Researcher: The target is a rosid thioglucosidase, possibly just one domain of it: MVNHVKDGRLPTFTPEESSMLKGSYDFIGINYYSSSYVKDVPCATENISMSTDSCVMVIGERNGVPIGPKAGSDWLLIYPKGIRDLLLYAKFKFNDPVLYITENGVDEANLGQIFLNDDLRIDYYTHHLKMVQDAISMGVHVKGYFAWSLLDNFEWAEGYTVRFGLVFVDFENGRKRYPKKSARWFRRWLKGDYNGTNQQVAVI

The starting design is a 71-residue minibinder: MRTFTIKAPKNLEDIFDALRELLKKDFGVKEAKLFPDLDGPVEENVLSVVAVVVPEDGGDIYVETYNVRLN

Where do they meet?

Modeller: On a helical face of the target, where L88, Y89, F92 and M138 form a hydrophobic patch bordered by K81, R84, D85, K93, K130 and D134. The binder covers the patch with K33, F35, V52, I61 and V63. Its loop aspartates D37, D39 and D60 form salt bridges with the target's R84, K130 and K93, respectively. Every structure and outcome here is a computed prediction, with no laboratory measurement behind it.

Researcher: Each round changes the parent, meaning the best design so far. With D37->N/L38->M/E64->M in the binder, is the complex more or less stable?

Modeller: Far less stable, as predicted. The variant has no reliable placement on the target. Asparagine removes the loop charge that pairs with the target's R84, while binder L38 and E64 only graze the target to begin with. No single change can be blamed, and the starting design stays the parent.

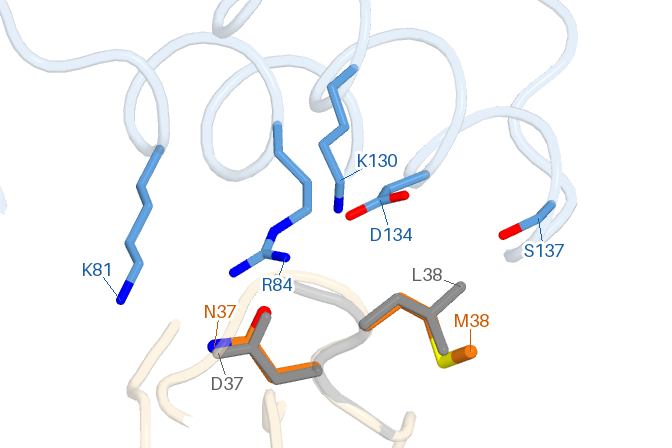
L38->M and D37->N, overlaid on the parent's pose near target R84, K130 and D134, with old side chains gray, new ones orange and target residues blue. Dashes in these pictures mark polar contacts in a single prediction; the description keeps to bonds found in a majority of the models.

Researcher: Is the F27->L/L38->P/I61->L variant a stronger binder than the parent?

Modeller: Yes, it is predicted to be stronger. In the binder's loop, P38 rests against the target's D134 and M138, where leucine made only glancing contact. Proline may also stiffen that loop. Binder L61 keeps isoleucine's contacts with target Y89, F92 and K93, and helix position 27 stays off the interface. The proline is a plausible but unproven cause, and all three changes carry forward.

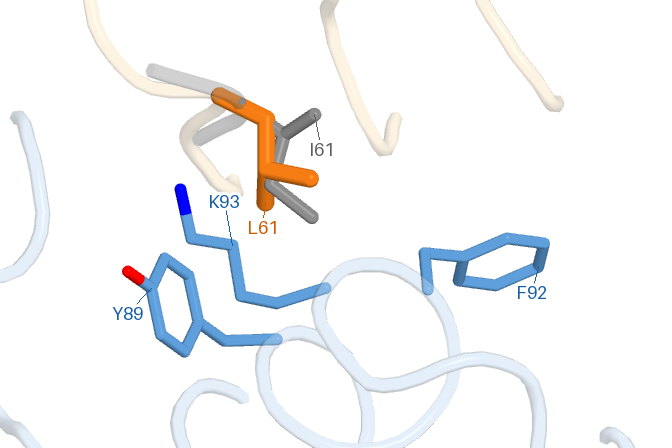
I61->L beside target Y89, F92 and K93.

Researcher: Does V52->F/D60->M help or hurt?

Modeller: It hurts badly in the prediction, leaving no trustworthy pose. Binder V52 sits on a strand against the target's F92, where a bulky ring may not fit. Binder D60 hydrogen-bonds to target Y89 and pairs with K93, and methionine is suited to neither job. Either change could be responsible, and neither is kept.

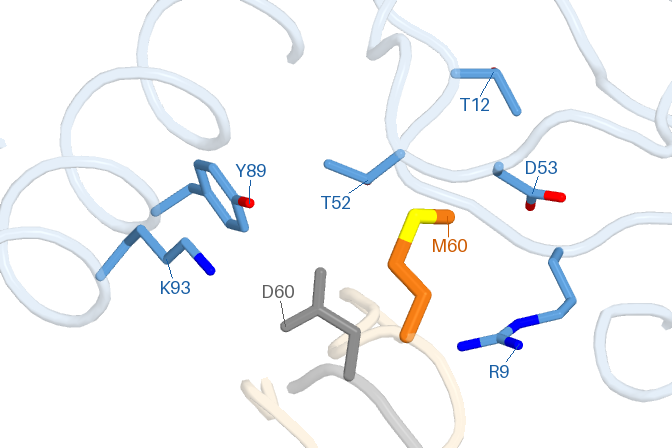
D60->M with target residues including T12, Y89 and K93.

Researcher: What does V50->A/D60->E/L61->P do to the stability of the complex?

Modeller: Predicted stability falls sharply, and the binder finds no convincing position. Proline at binder 61 removes the leucine lying against target Y89, F92 and K93, and may distort the loop holding position 60. Glutamate there keeps the charge but lengthens its reach, while alanine trims a strand residue near target L88 and M138. These effects cannot be separated, and the parent stands.

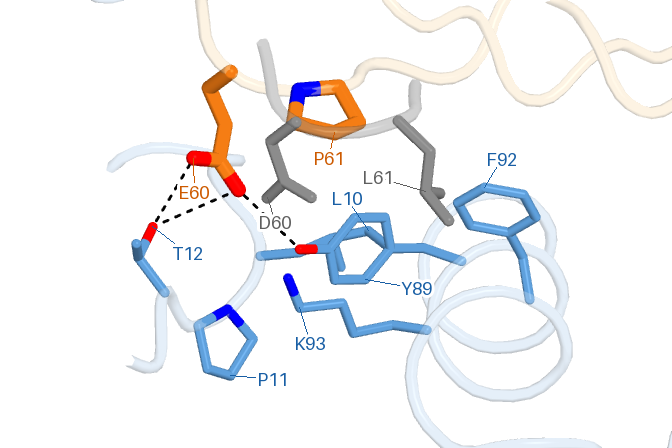
D60->E and L61->P near target Y89, F92 and K93.

Researcher: Does D39->I/D60->K bind more strongly than the parent?

Modeller: No, it is expected to be far weaker, with no dependable pose. In this parent, binder D39 pairs with the target's R84 and K130, which isoleucine cannot do. Lysine at binder 60 would put a positive charge beside target K93. Losing acids that face basic residues probably explains the result, and both changes are dropped.

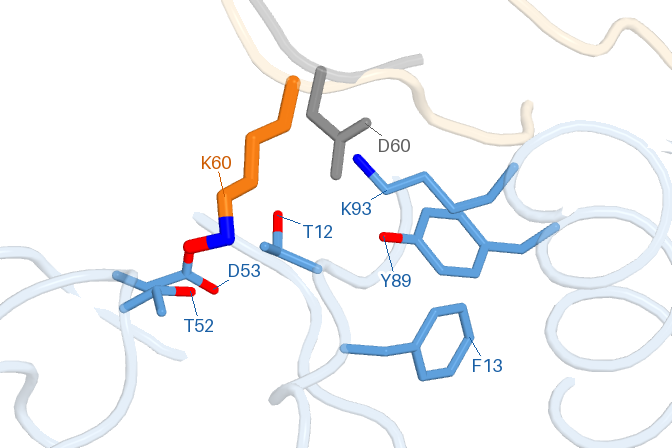
D60->K with target residues including D53, Y89 and K93.

Researcher: Is I6->V/T65->D a help or a hindrance?

Modeller: A predicted help. On the binder's fourth strand, T65 only brushes the target's K81 and R84, whereas aspartate forms salt bridges with both, despite the like charge of target D85 nearby. Binder V50 and V52 also settle against target R84 and L88, respectively, though V63 loses Y89. Binder position 6 makes no lasting contact, so I suspect the aspartate, but the changes come together and both enter the parent.

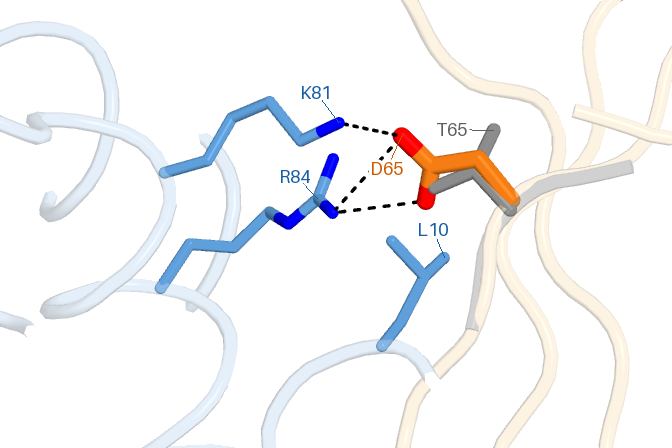
T65->D beside target K81 and R84.

Researcher: Would E21->A make the complex more or less stable?

Modeller: It is modelled as about equally stable. Position 21 lies on the binder's helix, and neither residue there engages the target, so there seems little to gain or lose. The parent keeps E21.

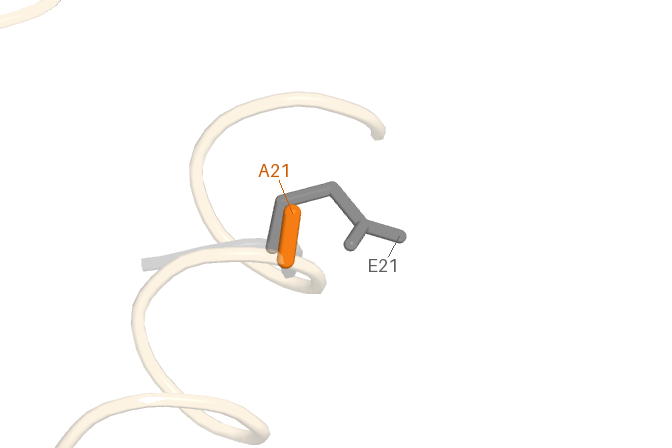
E21->A, with no target residue near enough to draw.

Researcher: Is D37->S/L61->A stronger than the parent?

Modeller: No, its predicted binding is weaker. Binder S37 gives up the salt bridge to target R84, and A61 still touches target Y89 and F92 but no longer reaches K93. The pose shifts, with binder V54 taking up contact with F92 as F35 loses it, and binder D39 no longer lying against target K130 and M131. The smaller side chains may seat the binder less well, so the parent is retained.

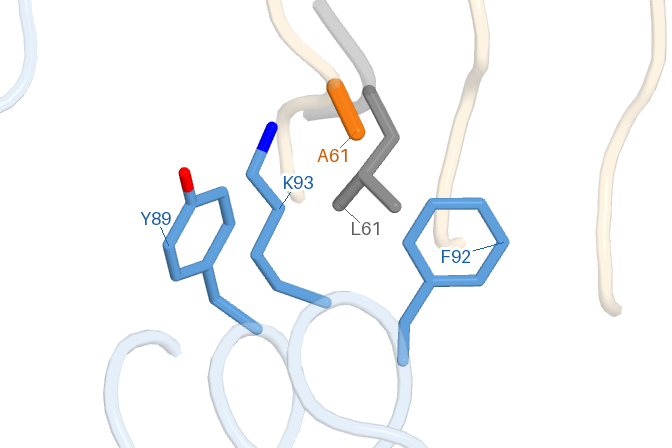
L61->A beside target Y89, F92 and K93.

Researcher: Does D37->Y on its own help or hurt?

Modeller: It helps, according to the prediction, and Y37 joins the parent. The contacts don't readily explain why. Tyrosine only skims the target's R84, so the salt bridge goes, and binder D39 loses its close fit against target K130 and M131. Removing an acid near the target's D134 may relieve repulsion, but that is an inference. In this design, at least, the bridge from position 37 is dispensable.

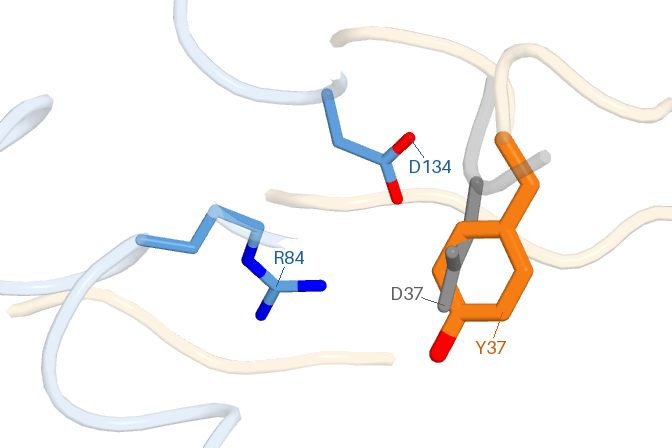
D37->Y near target R84 and D134.

Researcher: With T5->D/K10->P/V42->K, is the complex more or less stable?

Modeller: Much less stable in the model, although none of these binder positions holds the target before or after. The pose moves, and binder Y37 takes over target D134 and M138 from P38, adding a hydrogen bond to D134. The changes may act indirectly through the binder's first strand and loops. None is adopted.

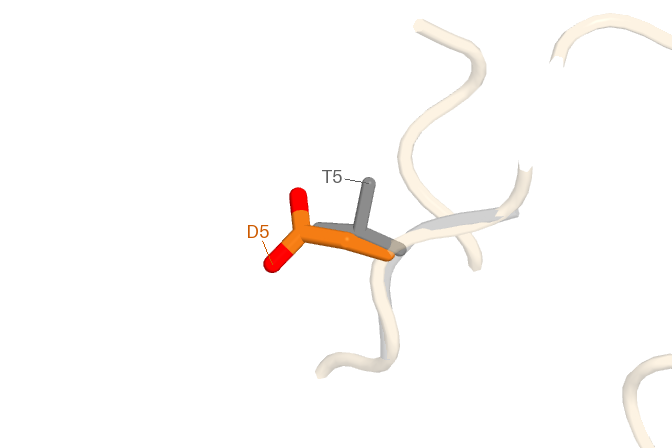
T5->D, with the parent overlaid on the new pose and no target residue close enough to show.

Researcher: Does K33->L/Y37->M give a stronger binder?

Modeller: No, a far weaker one is predicted, and the parent is unchanged. Binder L33, on the second strand, lies against the target's F92 as lysine does, and M37 grazes target R84 much as tyrosine does. The contacts offer no explanation for the drop.

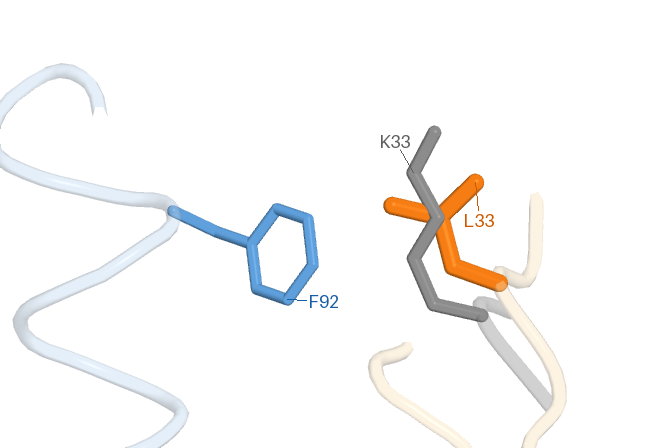
K33->L beside target F92.

Researcher: Do we gain or lose with D39->A/L61->F?

Modeller: We lose heavily, by the computed result. Alanine at binder 39 abandons the salt bridge to target K130. Binder F61 still meets target Y89, F92 and K93, but the pose shifts, perhaps to accommodate the ring. Either the lost charge or the added bulk could matter, and both changes are discarded.

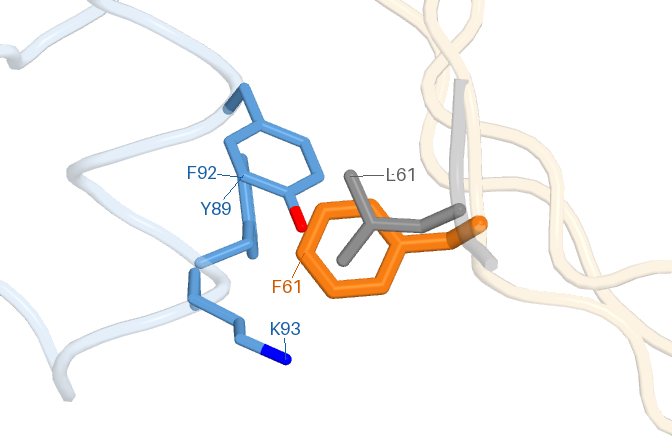
L61->F against target Y89, F92 and K93.

Researcher: How does stability respond to Y37->D/D39->S/V53->I?

Modeller: Predicted stability is about the same. Binder D37 regains its salt bridge with target R84, along with its proximity to D134. Binder S39 replaces the bridge to target K130 with hydrogen bonds to K130 and D134. Binder P38 loses target M138, and strand position 53 stays out of contact. Gains and losses may cancel, and the parent remains.

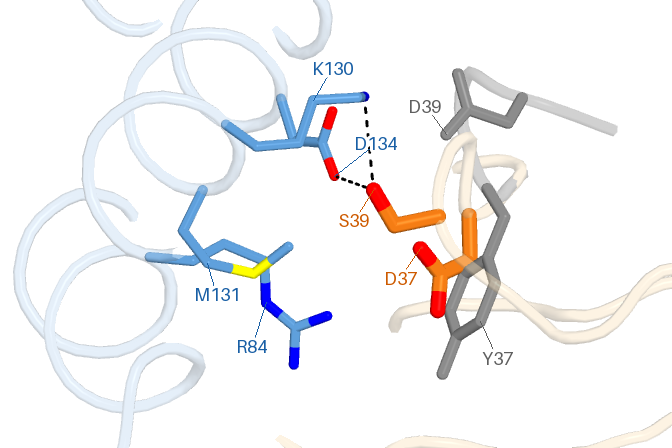
D39->S and Y37->D near target R84, K130 and D134, with the parent overlaid on the new pose.

Researcher: Is D60->E alone stronger than the parent?

Modeller: No, it is predicted to be weaker. Binder E60 keeps the salt bridge to target K93 and lies against T12, Y89 and K93, but the hydrogen bond to Y89 is gone. Charge alone seems insufficient, with aspartate's shorter reach apparently suiting both partners. D60 stays.

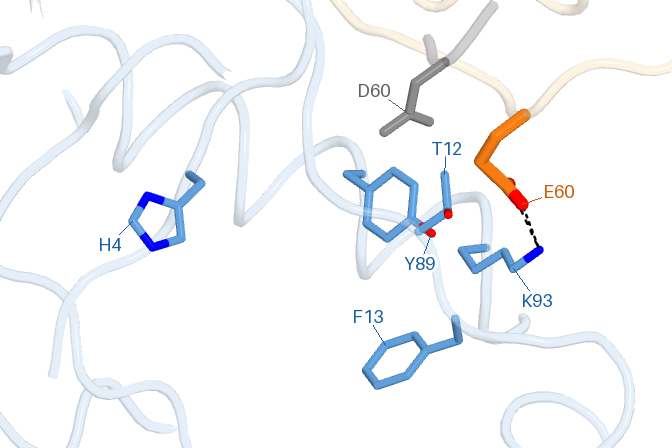
D60->E near target T12, Y89 and K93.

Researcher: Does Y37->D/D39->S, with V53 left alone, help or hurt?

Modeller: Neither, in the prediction. Binder D37 again pairs with target R84, and S39 hydrogen-bonds to target D134 instead of bridging to K130. Serine removes an acid near D134, which may offset restoring one at 37. The isoleucine at binder 53 appears to matter little, and the parent holds.

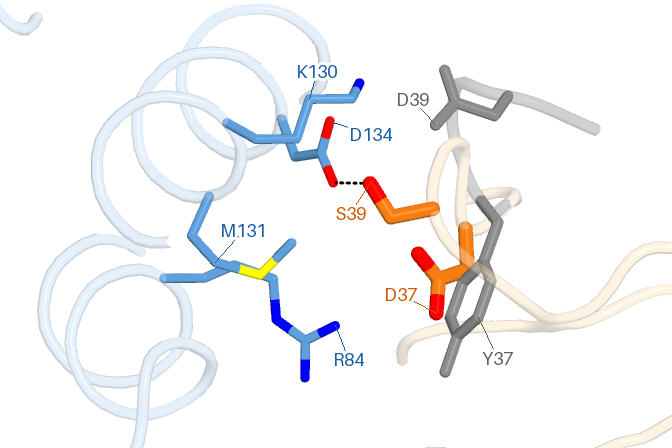
D39->S and Y37->D beside target R84, K130 and D134, with the parent superimposed on the new pose.

Researcher: Which design is best overall?

Modeller: The one carrying I6->V/F27->L/D37->Y/L38->P/I61->L/T65->D, which is predicted to bind far better than the start, with a confidently modelled interface: MRTFTVKAPKNLEDIFDALRELLKKDLGVKEAKLFPYPDGPVEENVLSVVAVVVPEDGGDLYVEDYNVRLN

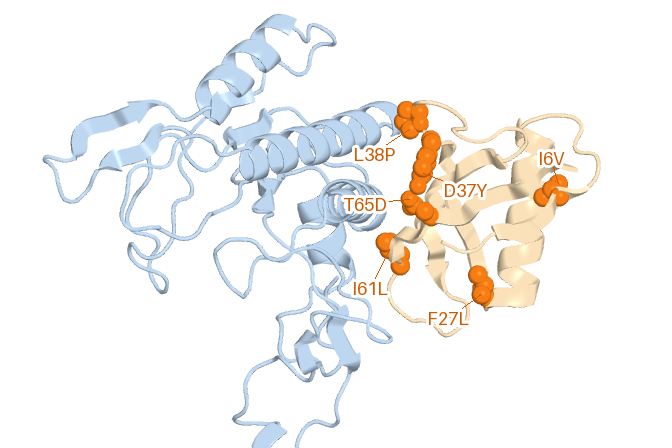
The final complex, with the target pale blue, the binder pale orange and side chains that differ from the start as orange spheres.

Researcher: So what does this target want from a binder?

Modeller: The predictions favor a close-fitting nonpolar surface over the target's L88, Y89, F92 and M138. The binder supplies it with F35, P38, V50, V52, L61, V63 and K33, presumably through that lysine's hydrocarbon stem. A medium aliphatic side chain suits 61, where variants with alanine, proline or phenylalanine fare worse, though always alongside other changes.

Around that patch they favor acids facing the target's basic residues: binder D60 at K93 and Y89, D65 at R84, and D39 at K130. Aspartate at 60 has the clearest support, since even glutamate falls short. In the binder's 37 to 39 loop, Y37 with D39 and D37 with S39 do about equally well, and both beat a pair of aspartates beside the target's D134, the latter by indirect comparison.

They argue against replacing D60, and more tentatively against extra bulk at 52, a nonpolar residue at 39, and assuming that positions away from the interface are free to change.